# Mutating an antibody Fv against an asterid KHA domain-containing protein

Target, a KHA domain-containing protein from asterids: MMAEKAYKRKCTVYPFHPWDRKDNTKHGVVLWVPHSIEALVESAVEHLKVSMDSFLFLTEDAAKILDVNMICDNQKLYLITESQ

Starting Fv, numbered sequentially along each chain: VH: EVQLQESGPSLVKPSQTLSLTCSVTGDSVTSGFWSWIRKFPGNKLEYMGYIFLDGSTGYHPSLKSRISITRDTSKNQHYLQLSSVTTEDTATYYCANNIGSYWGEGTLVTVSA VL: DIVLTQSPATLSVTPGDSVSLSCRASQSVGDFLHWYQQKSHESPRLLIKYATTLESGIPSRFSGSGSGTDFTLSINSVETEDFGMYFCQQKLSEPATFGGGTKLEIK

Predicted structure:
């Protein structure tokens, strides 16, 4: 669909769990939403300067994001690792 | 000191399945996703696909019906299978981490009768 | 598929010259644009990631600029080890695609 490809989405990715409210000084990064979760993980890891361990994107309610098509424009996402 | 090395046959007959192995060595953690790229005669590069940490894959649409990327985490290896090859699949095949910070040495695979 | 058009196809220069290599995307790729160098009989080497970020270990004479559809790789004062092929790659849209390459050769 040509109209859908003409509109790009951005998200803000934070490098902590959405329910971790103790560190409001950590900055998120605004990223373009690519066509795959893999590409979004790569971009987030690079721009946040975090480890290349296993990464999961969570919503504010800590629900997993499994498909980039579920990401709304300007959505906040929270990138966590399985080991720290 | 992460190292990637491709292995497999250098000559494959048309209609056969091309099977390659990428072996990862070193003490550093590799990324949770790995890619296969090939370089055709004439310096044309094609991103074939990837496998992500959770085992999910993404494939080039033109290859989707005949490509499979899998892994064995206990052997620290990743695999490429490309079925029904033709002479147009003759290329140098590379494995890499997804962003391309580490690449294997590449292996030339020739498809001919 | 997003087509990446690299120009010029061949660039002949003398060591010490400063050069710019162009990569133009058929539609916007945001900052999901990476630059690779490949010398004869070697594997590709990542130079620039996300349009502007220099990869660790790459000399500072390399730099990337641009966003969206027009991207540039710049080499300030070319050294003899810089001759070879240069490729851009986009990874915003599936499938990820490469440009056709620019050959940097000695004049």
């Amino acid at each position: 669909m040509m109209a859908e490809k003409a509109y790009k989405r951005k998200c803000t990715v934070y490098p902590f769990h959405p329910w971790d409210r103790k560190d409001n000084t950590k900055h998120g990064v605004v990223l373009w939403v690519p066509h795959s979760i893999e590409a979004l993980v790569e971009s987030a890891v690079e721009h946040l300067k975090v480890s290349m361990d296993s990464f999961l994107f969570l919503t504010e309610d800590a629900a997993k994001i499994l498909d980039v098509n579920m990401i709304c424009d300007n959505q906040k996402l929270y990138l966590i690792t399985e080991s720290q | 000191e992460v190292q990637l090395q491709e292995s497999g046959p250098s000559l494959v007959k048309p209609s056969q399945t091309l099977s390659l192995t990428c072996s990862v060595t070193g003490d550093s953690v590799t990324s949770g996703f790995w890619s296969w790229i090939r370089k055709f005669p004439g310096n044309k590069l094609e991103y074939m696909g990837y496998i992500f940490l959770d085992g999910s894959t993404g494939y080039h649409p033109s290859l989707k019906s005949r490509i499979s990327i899998t892994r064995d985490t206990s052997k620290n290896q990743h695999y490429l299978q490309l079925s029904s090859v033709t002479t147009e699949d003759t290329a140098t095949y590379y494995c890499a981490n997804n962003i391309g910070s580490y690449w294997g040495e590449g292996t030339l695979v020739t498809v001919s009768a | 598929d997003i087509v990446l058009t690299q120009s010029p196809a061949t660039l002949s220069v003398t060591p010490g010259d400063s050069v710019s290599l162009s990569c133009r995307a058929s539609q916007s790729v945001g900052d999901f644009l990476h630059w690779y160098q490949q010398k004869s009989h070697e594997s590709p080497r990542l130079l620039i990631k996300y349009a502007t970020t220099l990869e660790s270990g790459i000399p500072s004479r390399f730099s990337g600029s641009g966003s969206g559809t027009d991207f540039t790789l710049s080499i300030n004062s070319v050294e003899t080890e810089d001759f070879g092929m240069y490729f851009c790659q986009q990874k915003l849209s599936e499938p990820a695609t490469f440009g056709g390459g620019t050959k940097l050769e000695i004049k």

All structures and changes in binding described here are computed predictions, and none has been measured.

## Heavy D54T and light E94D

Modelling heavy D54T together with light E94D suggests better binding to the target. Heavy position 54, in CDR-H2, makes no steady contact as either Asp or Thr. In CDR-L3, light Glu94 grazes target His35, and the shorter Asp grazes both His35 and Ser36. These contacts do little to explain the gain, and neither mutation can be credited alone. Both are carried forward in what becomes the current lead.

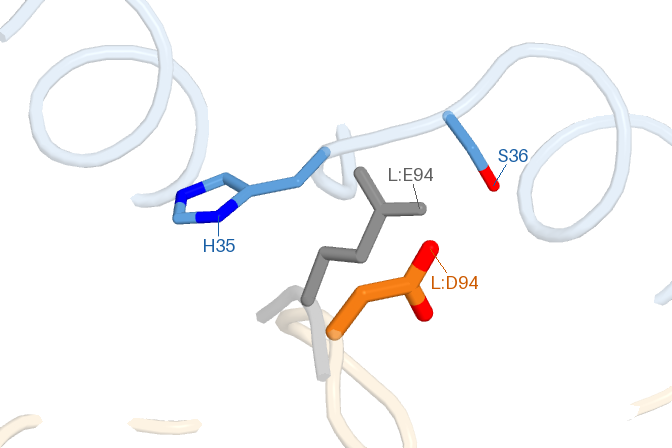
Light E94D beside target His35 and Ser36, with the old side chain gray, the new one orange and target residues blue. Only one of the repeated predictions is pictured each time, with dashes for its possible hydrogen bonds; the text follows the consensus of the predictions, so the two can differ.

## Light K49N

In terms of predicted binding, light K49N is neither a gain nor a loss. The framework residue light Lys49 lies against target Glu46 and forms a salt bridge with it, whereas Asn offers a hydrogen bond. A neutral polar partner apparently serves this carboxylate about as well as a charged one. The current lead keeps Lys.

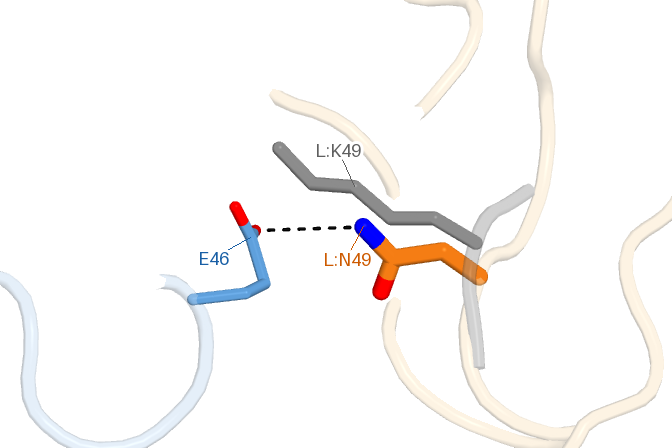
Light K49N with target Glu46.

## Heavy F52L

For heavy F52L, predicted binding moves sharply downward. In CDR-H2, heavy Phe52 rests against target Glu38 and Val41, both helical residues. Leu is also hydrophobic but lacks the flat ring, which may matter for this fit. The variant cannot be placed reliably on the target, so its contacts are unknown, and Phe stays.

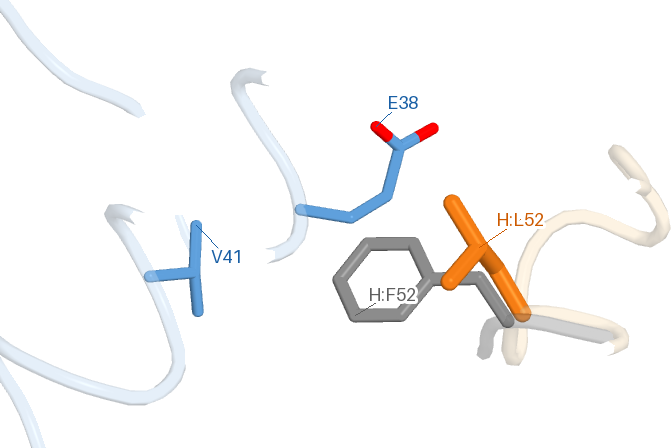
Heavy F52L near target Glu38 and Val41, with the variant laid onto the earlier design's pose.

## Heavy F33Y

Within the heavy chain, F33Y decreases predicted affinity. Heavy Phe33, in CDR-H1, lies against target Glu38 and Glu42, and Tyr meets the same residues. The contacts therefore leave the loss unexplained, although the added hydroxyl might be awkward to accommodate between the surfaces. The mutation is dropped.

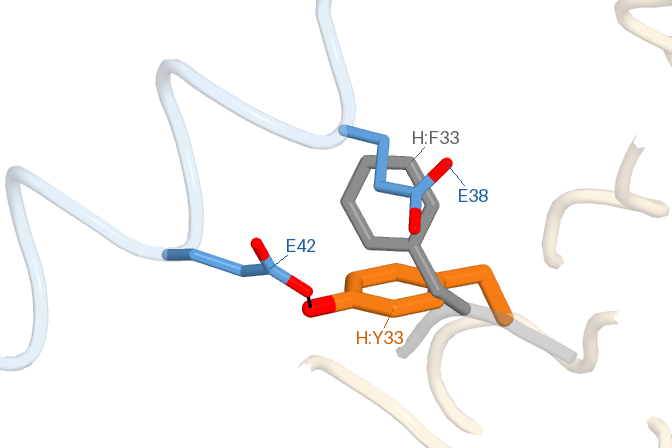
Heavy F33Y with target Glu38 and Glu42, the old binder laid onto the new pose.

## Heavy Y50H and light F32L

As a variant of the current lead, the design with heavy Y50H and light F32L is a weaker predicted binder. In CDR-H2, heavy Tyr50 only brushes target Ser36 and Glu38, while His forms a hydrogen bond to Glu38. In CDR-L1, light Phe32 covers target Trp32, Pro34 and Ser43, but Leu retains only Trp32. The lost packing may outweigh the new bond, though the two effects cannot be separated. Neither mutation is kept.

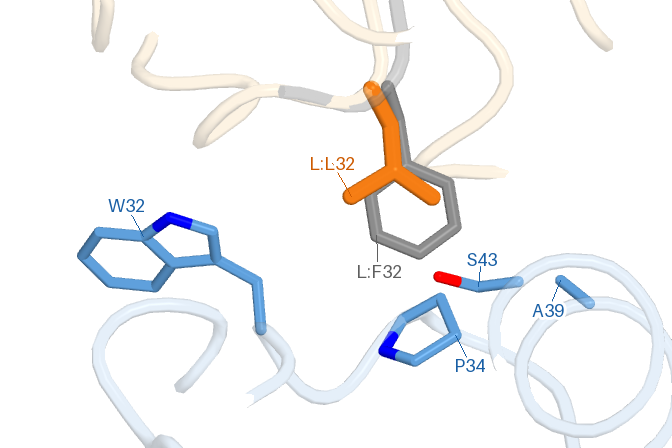
Light F32L with target Trp32, Pro34, Ala39 and Ser43.

## Heavy Y50L

With heavy Y50L installed, the Fv is expected to be a far inferior binder. No dependable arrangement of the complex emerges, and the faint contacts of heavy Tyr50 with target Ser36 and Glu38 do not account for so large a loss. Perhaps Tyr supports the neighbouring loops, or a purely nonpolar side chain sits poorly beside the carboxylate. Tyr is retained.

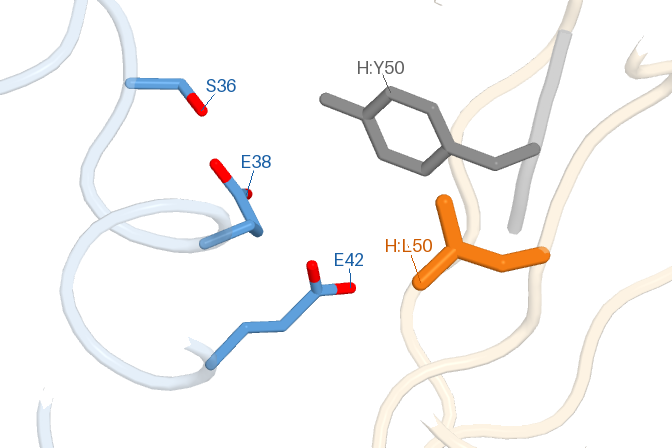
Heavy Y50L near target Ser36, Glu38 and Glu42.

## Heavy F52Y

Modelling heavy F52Y suggests poorer binding. Tyr keeps the contact of heavy Phe52 with target Glu38 but loses Val41, and elsewhere light Ser93 loses its hydrogen bond to target His35. A ring alone is evidently insufficient. Taken with the Leu result, this suggests that the site prefers the particular shape and nonpolar tip of Phe, which remains in place.

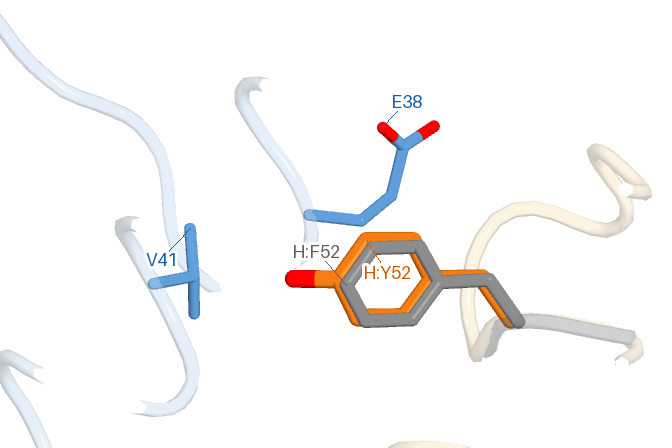
Heavy F52Y with target Glu38 and Val41.

## Light D31A

In terms of predicted binding, light D31A is a step backward. Light Asp31, in CDR-L1, hydrogen-bonds to target His47, while Ala cannot and merely brushes target Trp32. Light Leu92 gains packing against target His35, but light Phe32 loses its packing on target Ser43, as does light Lys49 on target Glu46. Asp may help seat the light chain along the helix, and it is kept.

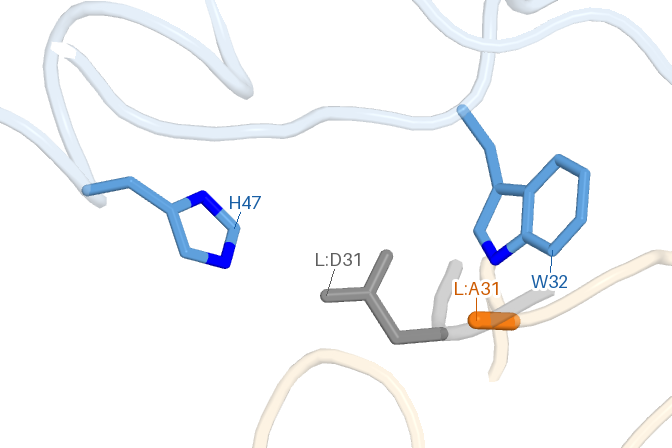
Light D31A with target Trp32 and His47.

## Heavy F33G and Y50N

For heavy F33G combined with heavy Y50N, the predicted direction of binding is downward. Gly gives up the packing of heavy Phe33 on target Glu38 and Glu42, leaving a faint touch on Glu42, and Asn makes no lasting contact. Heavy Phe52 also loses target Val41, while target Glu42 loses both its hydrogen bond to the heavy Ile99 backbone and its salt bridge to light Lys91. Removing both rings seems to loosen the surrounding interface, and the pair is discarded.

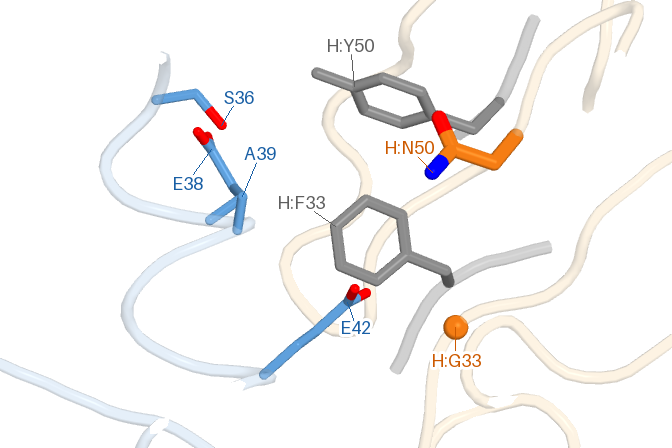
Heavy F33G and Y50N with target Ser36, Glu38, Ala39 and Glu42.

## Heavy L53F

In CDR-H2, heavy L53F lowers predicted affinity. Heavy Leu53 only skims target Asp53 and Ser54, whereas the larger Phe presses against both and reaches target Phe55. The added contact does not explain the loss, though covering a charged Asp with a nonpolar ring could carry a cost. The current lead keeps Leu.

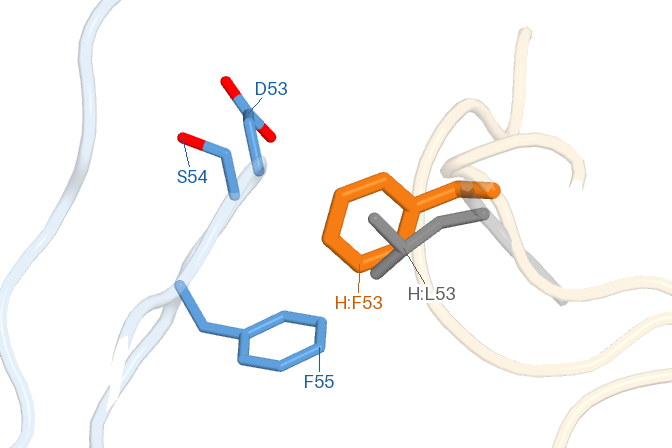
Heavy L53F with target Asp53, Ser54 and Phe55.

## Heavy S56A

As a variant of the current lead, heavy S56A is predicted to bind about equally well. Removing the hydroxyl from this CDR-H2 residue reduces a hydrogen bond with target Glu38 to a glancing contact, while light Phe32 gains packing on target Ala39. The bond may be worth little, since water can also satisfy an exposed carboxylate, or the new packing may compensate. Ser stays.

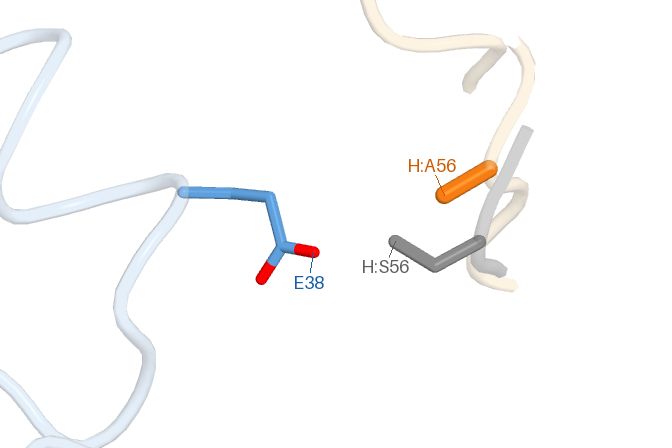
Heavy S56A with target Glu38.

## Light G30A and F32N

With light G30A and F32N installed, the Fv is expected to bind far more weakly. Light Gly30 just touches target Trp32, and light Phe32 spans target Trp32, Pro34 and Ser43. The variant has no reliable bound structure. Small, polar Asn probably cannot replace the ring, but Ala could also disturb CDR-L1 by restricting its backbone. Neither mutation is adopted.

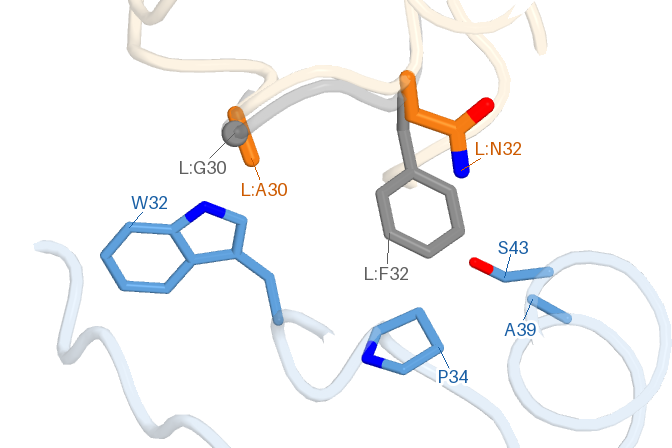
Light F32N and G30A near target Trp32, Pro34, Ala39 and Ser43.

## Light S28H

Modelling light S28H suggests stronger binding. In CDR-L1, light Ser28 makes only a marginal contact with target Tyr7, while His settles against target Lys8 and Trp32. Light Phe32 also gains contact with target Ala39. The imidazole probably supplies a flat packing surface that Ser is too small to offer, while remaining polar enough for the edge of an interface. This design becomes the current lead.

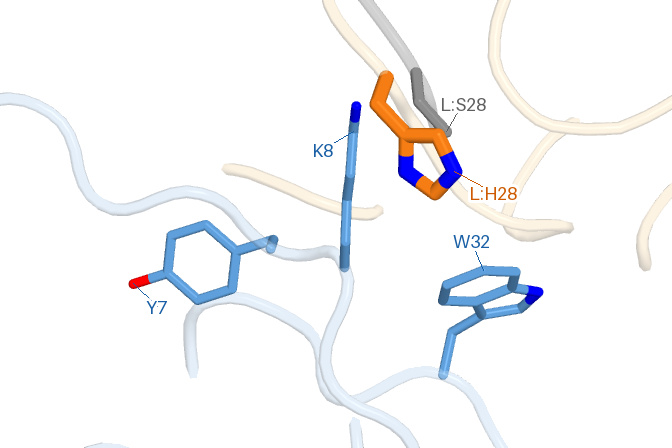
Light S28H with target Tyr7, Lys8 and Trp32.

## Heavy I99R

In terms of predicted binding, heavy I99R is an improvement over the current lead. Heavy Ile99, in CDR-H3, hydrogen-bonds to target Glu42 through its backbone. Arg preserves that bond and adds a salt bridge to target Glu46, one helical turn along, which is the likely source of the gain.

Nearby, heavy Phe33 gains target Met52, and heavy Tyr50 now packs against and hydrogen-bonds to target Glu38. Light Asp31 loses packing on target Trp32, and light Phe32 loses target Ala39. The mutation joins the current lead.

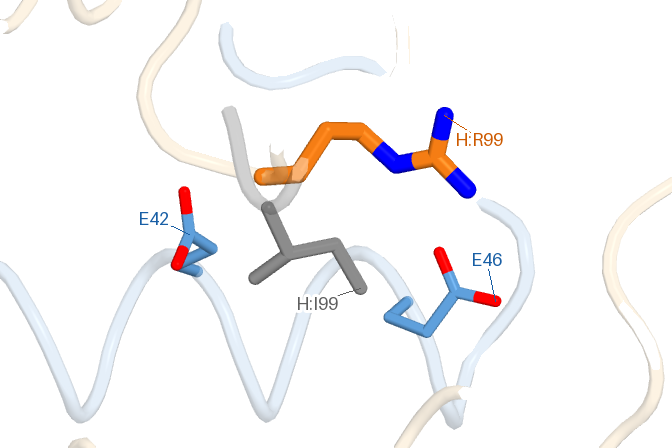
Heavy I99R with target Glu42 and Glu46.

## Heavy F33G and N98D

For heavy F33G paired with heavy N98D, predicted binding goes down. Gly abandons the contacts of heavy Phe33 with target Glu38, Glu42 and Met52. In CDR-H3, heavy Asn98 hydrogen-bonds to target Glu42, whereas Asp stays against it and brings like charges together. Either mutation could be responsible.

Hydrogen bonds from the heavy Arg99 backbone to target Glu42 and from light Ser93 to target His35 disappear, as does the packing of heavy Leu53 on target Met52. Light Asp31 and light Tyr50 gain bonds to target His47 and the target Ser43 backbone, respectively, apparently without making up the difference. The pair is set aside.

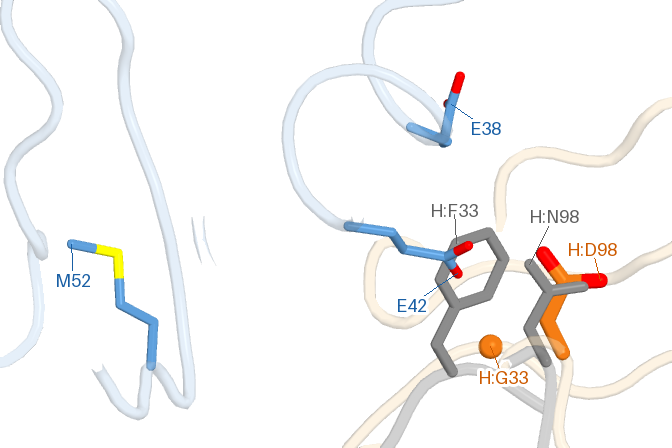
Heavy F33G and N98D with target Glu38, Glu42 and Met52.

## Heavy F52V

Within the binder, heavy F52V reduces predicted affinity. Heavy Phe52 now reaches target Glu38, Val41 and Phe55, but Val meets only Glu38. Heavy Leu53 loses target Met52 and Phe55, and heavy Tyr50 loses its hydrogen bond to target Glu38, although light Asp31 bonds to target His47 and light Leu92 gains target Tyr7. Phe again seems the best fit for this nonpolar patch and is retained. Why Leu fares worse than the smaller Val is unclear.

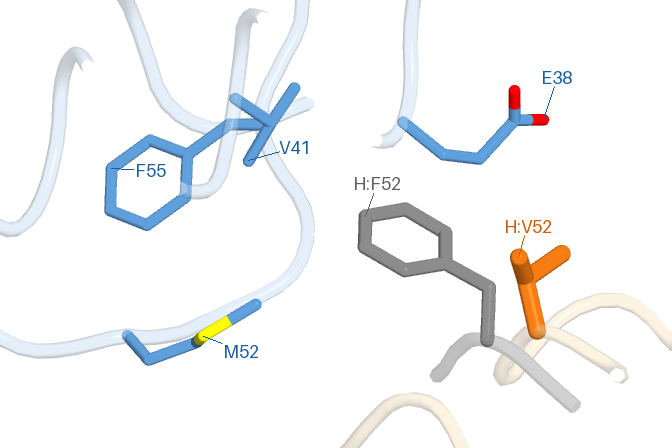
Heavy F52V with target Glu38, Val41, Met52 and Phe55.

## The final design and what the target favors

The best design carries heavy D54T and I99R with light S28H and E94D. It is predicted to bind far better than the starting Fv, with a confidently modelled interface in which heavy Thr54 now rests against target Phe55.

Final sequence: VH: EVQLQESGPSLVKPSQTLSLTCSVTGDSVTSGFWSWIRKFPGNKLEYMGYIFLTGSTGYHPSLKSRISITRDTSKNQHYLQLSSVTTEDTATYYCANNRGSYWGEGTLVTVSA VL: DIVLTQSPATLSVTPGDSVSLSCRASQHVGDFLHWYQQKSHESPRLLIKYATTLESGIPSRFSGSGSGTDFTLSINSVETEDFGMYFCQQKLSDPATFGGGTKLEIK

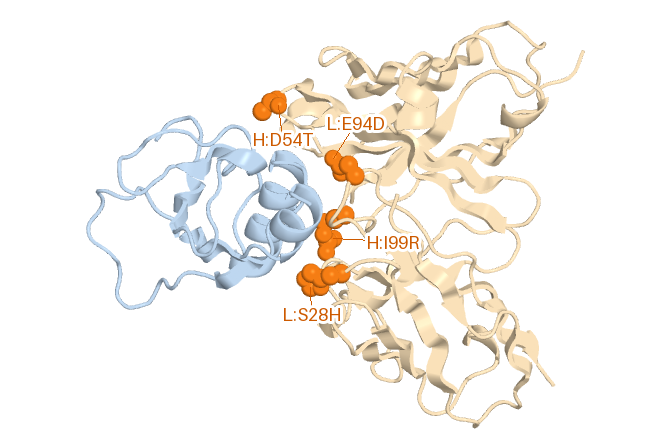
The final complex, with the target pale blue, the binder pale orange and side chains that differ from the start as orange spheres.

The predictions favor positive or hydrogen-bonding partners along the target's acidic helix. Target Glu42 engages heavy Asn98, the heavy Arg99 backbone and light Lys91. Target Glu46 pairs with heavy Arg99 and light Lys49, where Asn does about as well. Target Glu38 takes hydrogen bonds from heavy Tyr50 and heavy Ser56, the latter apparently dispensable.

Around these polar contacts, the predictions favor well-fitted rings: Phe at heavy 33 and 52 for the helix and the adjoining target Met52 and Phe55, and Phe at light 32 with His at light 28 around target Trp32. Light Tyr50 lies along target Ser43, Glu46 and His47, while light Leu92 and Ser93 hold the target loop at Pro34 and His35; these three binder positions are untested.

The predictions argue against adding a hydroxyl at heavy 33 or 52, shrinking heavy Phe52, placing Leu at heavy 50 or Phe at heavy 53, and trimming light Asp31 to Ala. With less certainty, because the evidence comes from paired mutations, they also disfavor removing the rings at heavy 33 and light 32 or setting a negative charge beside target Glu42.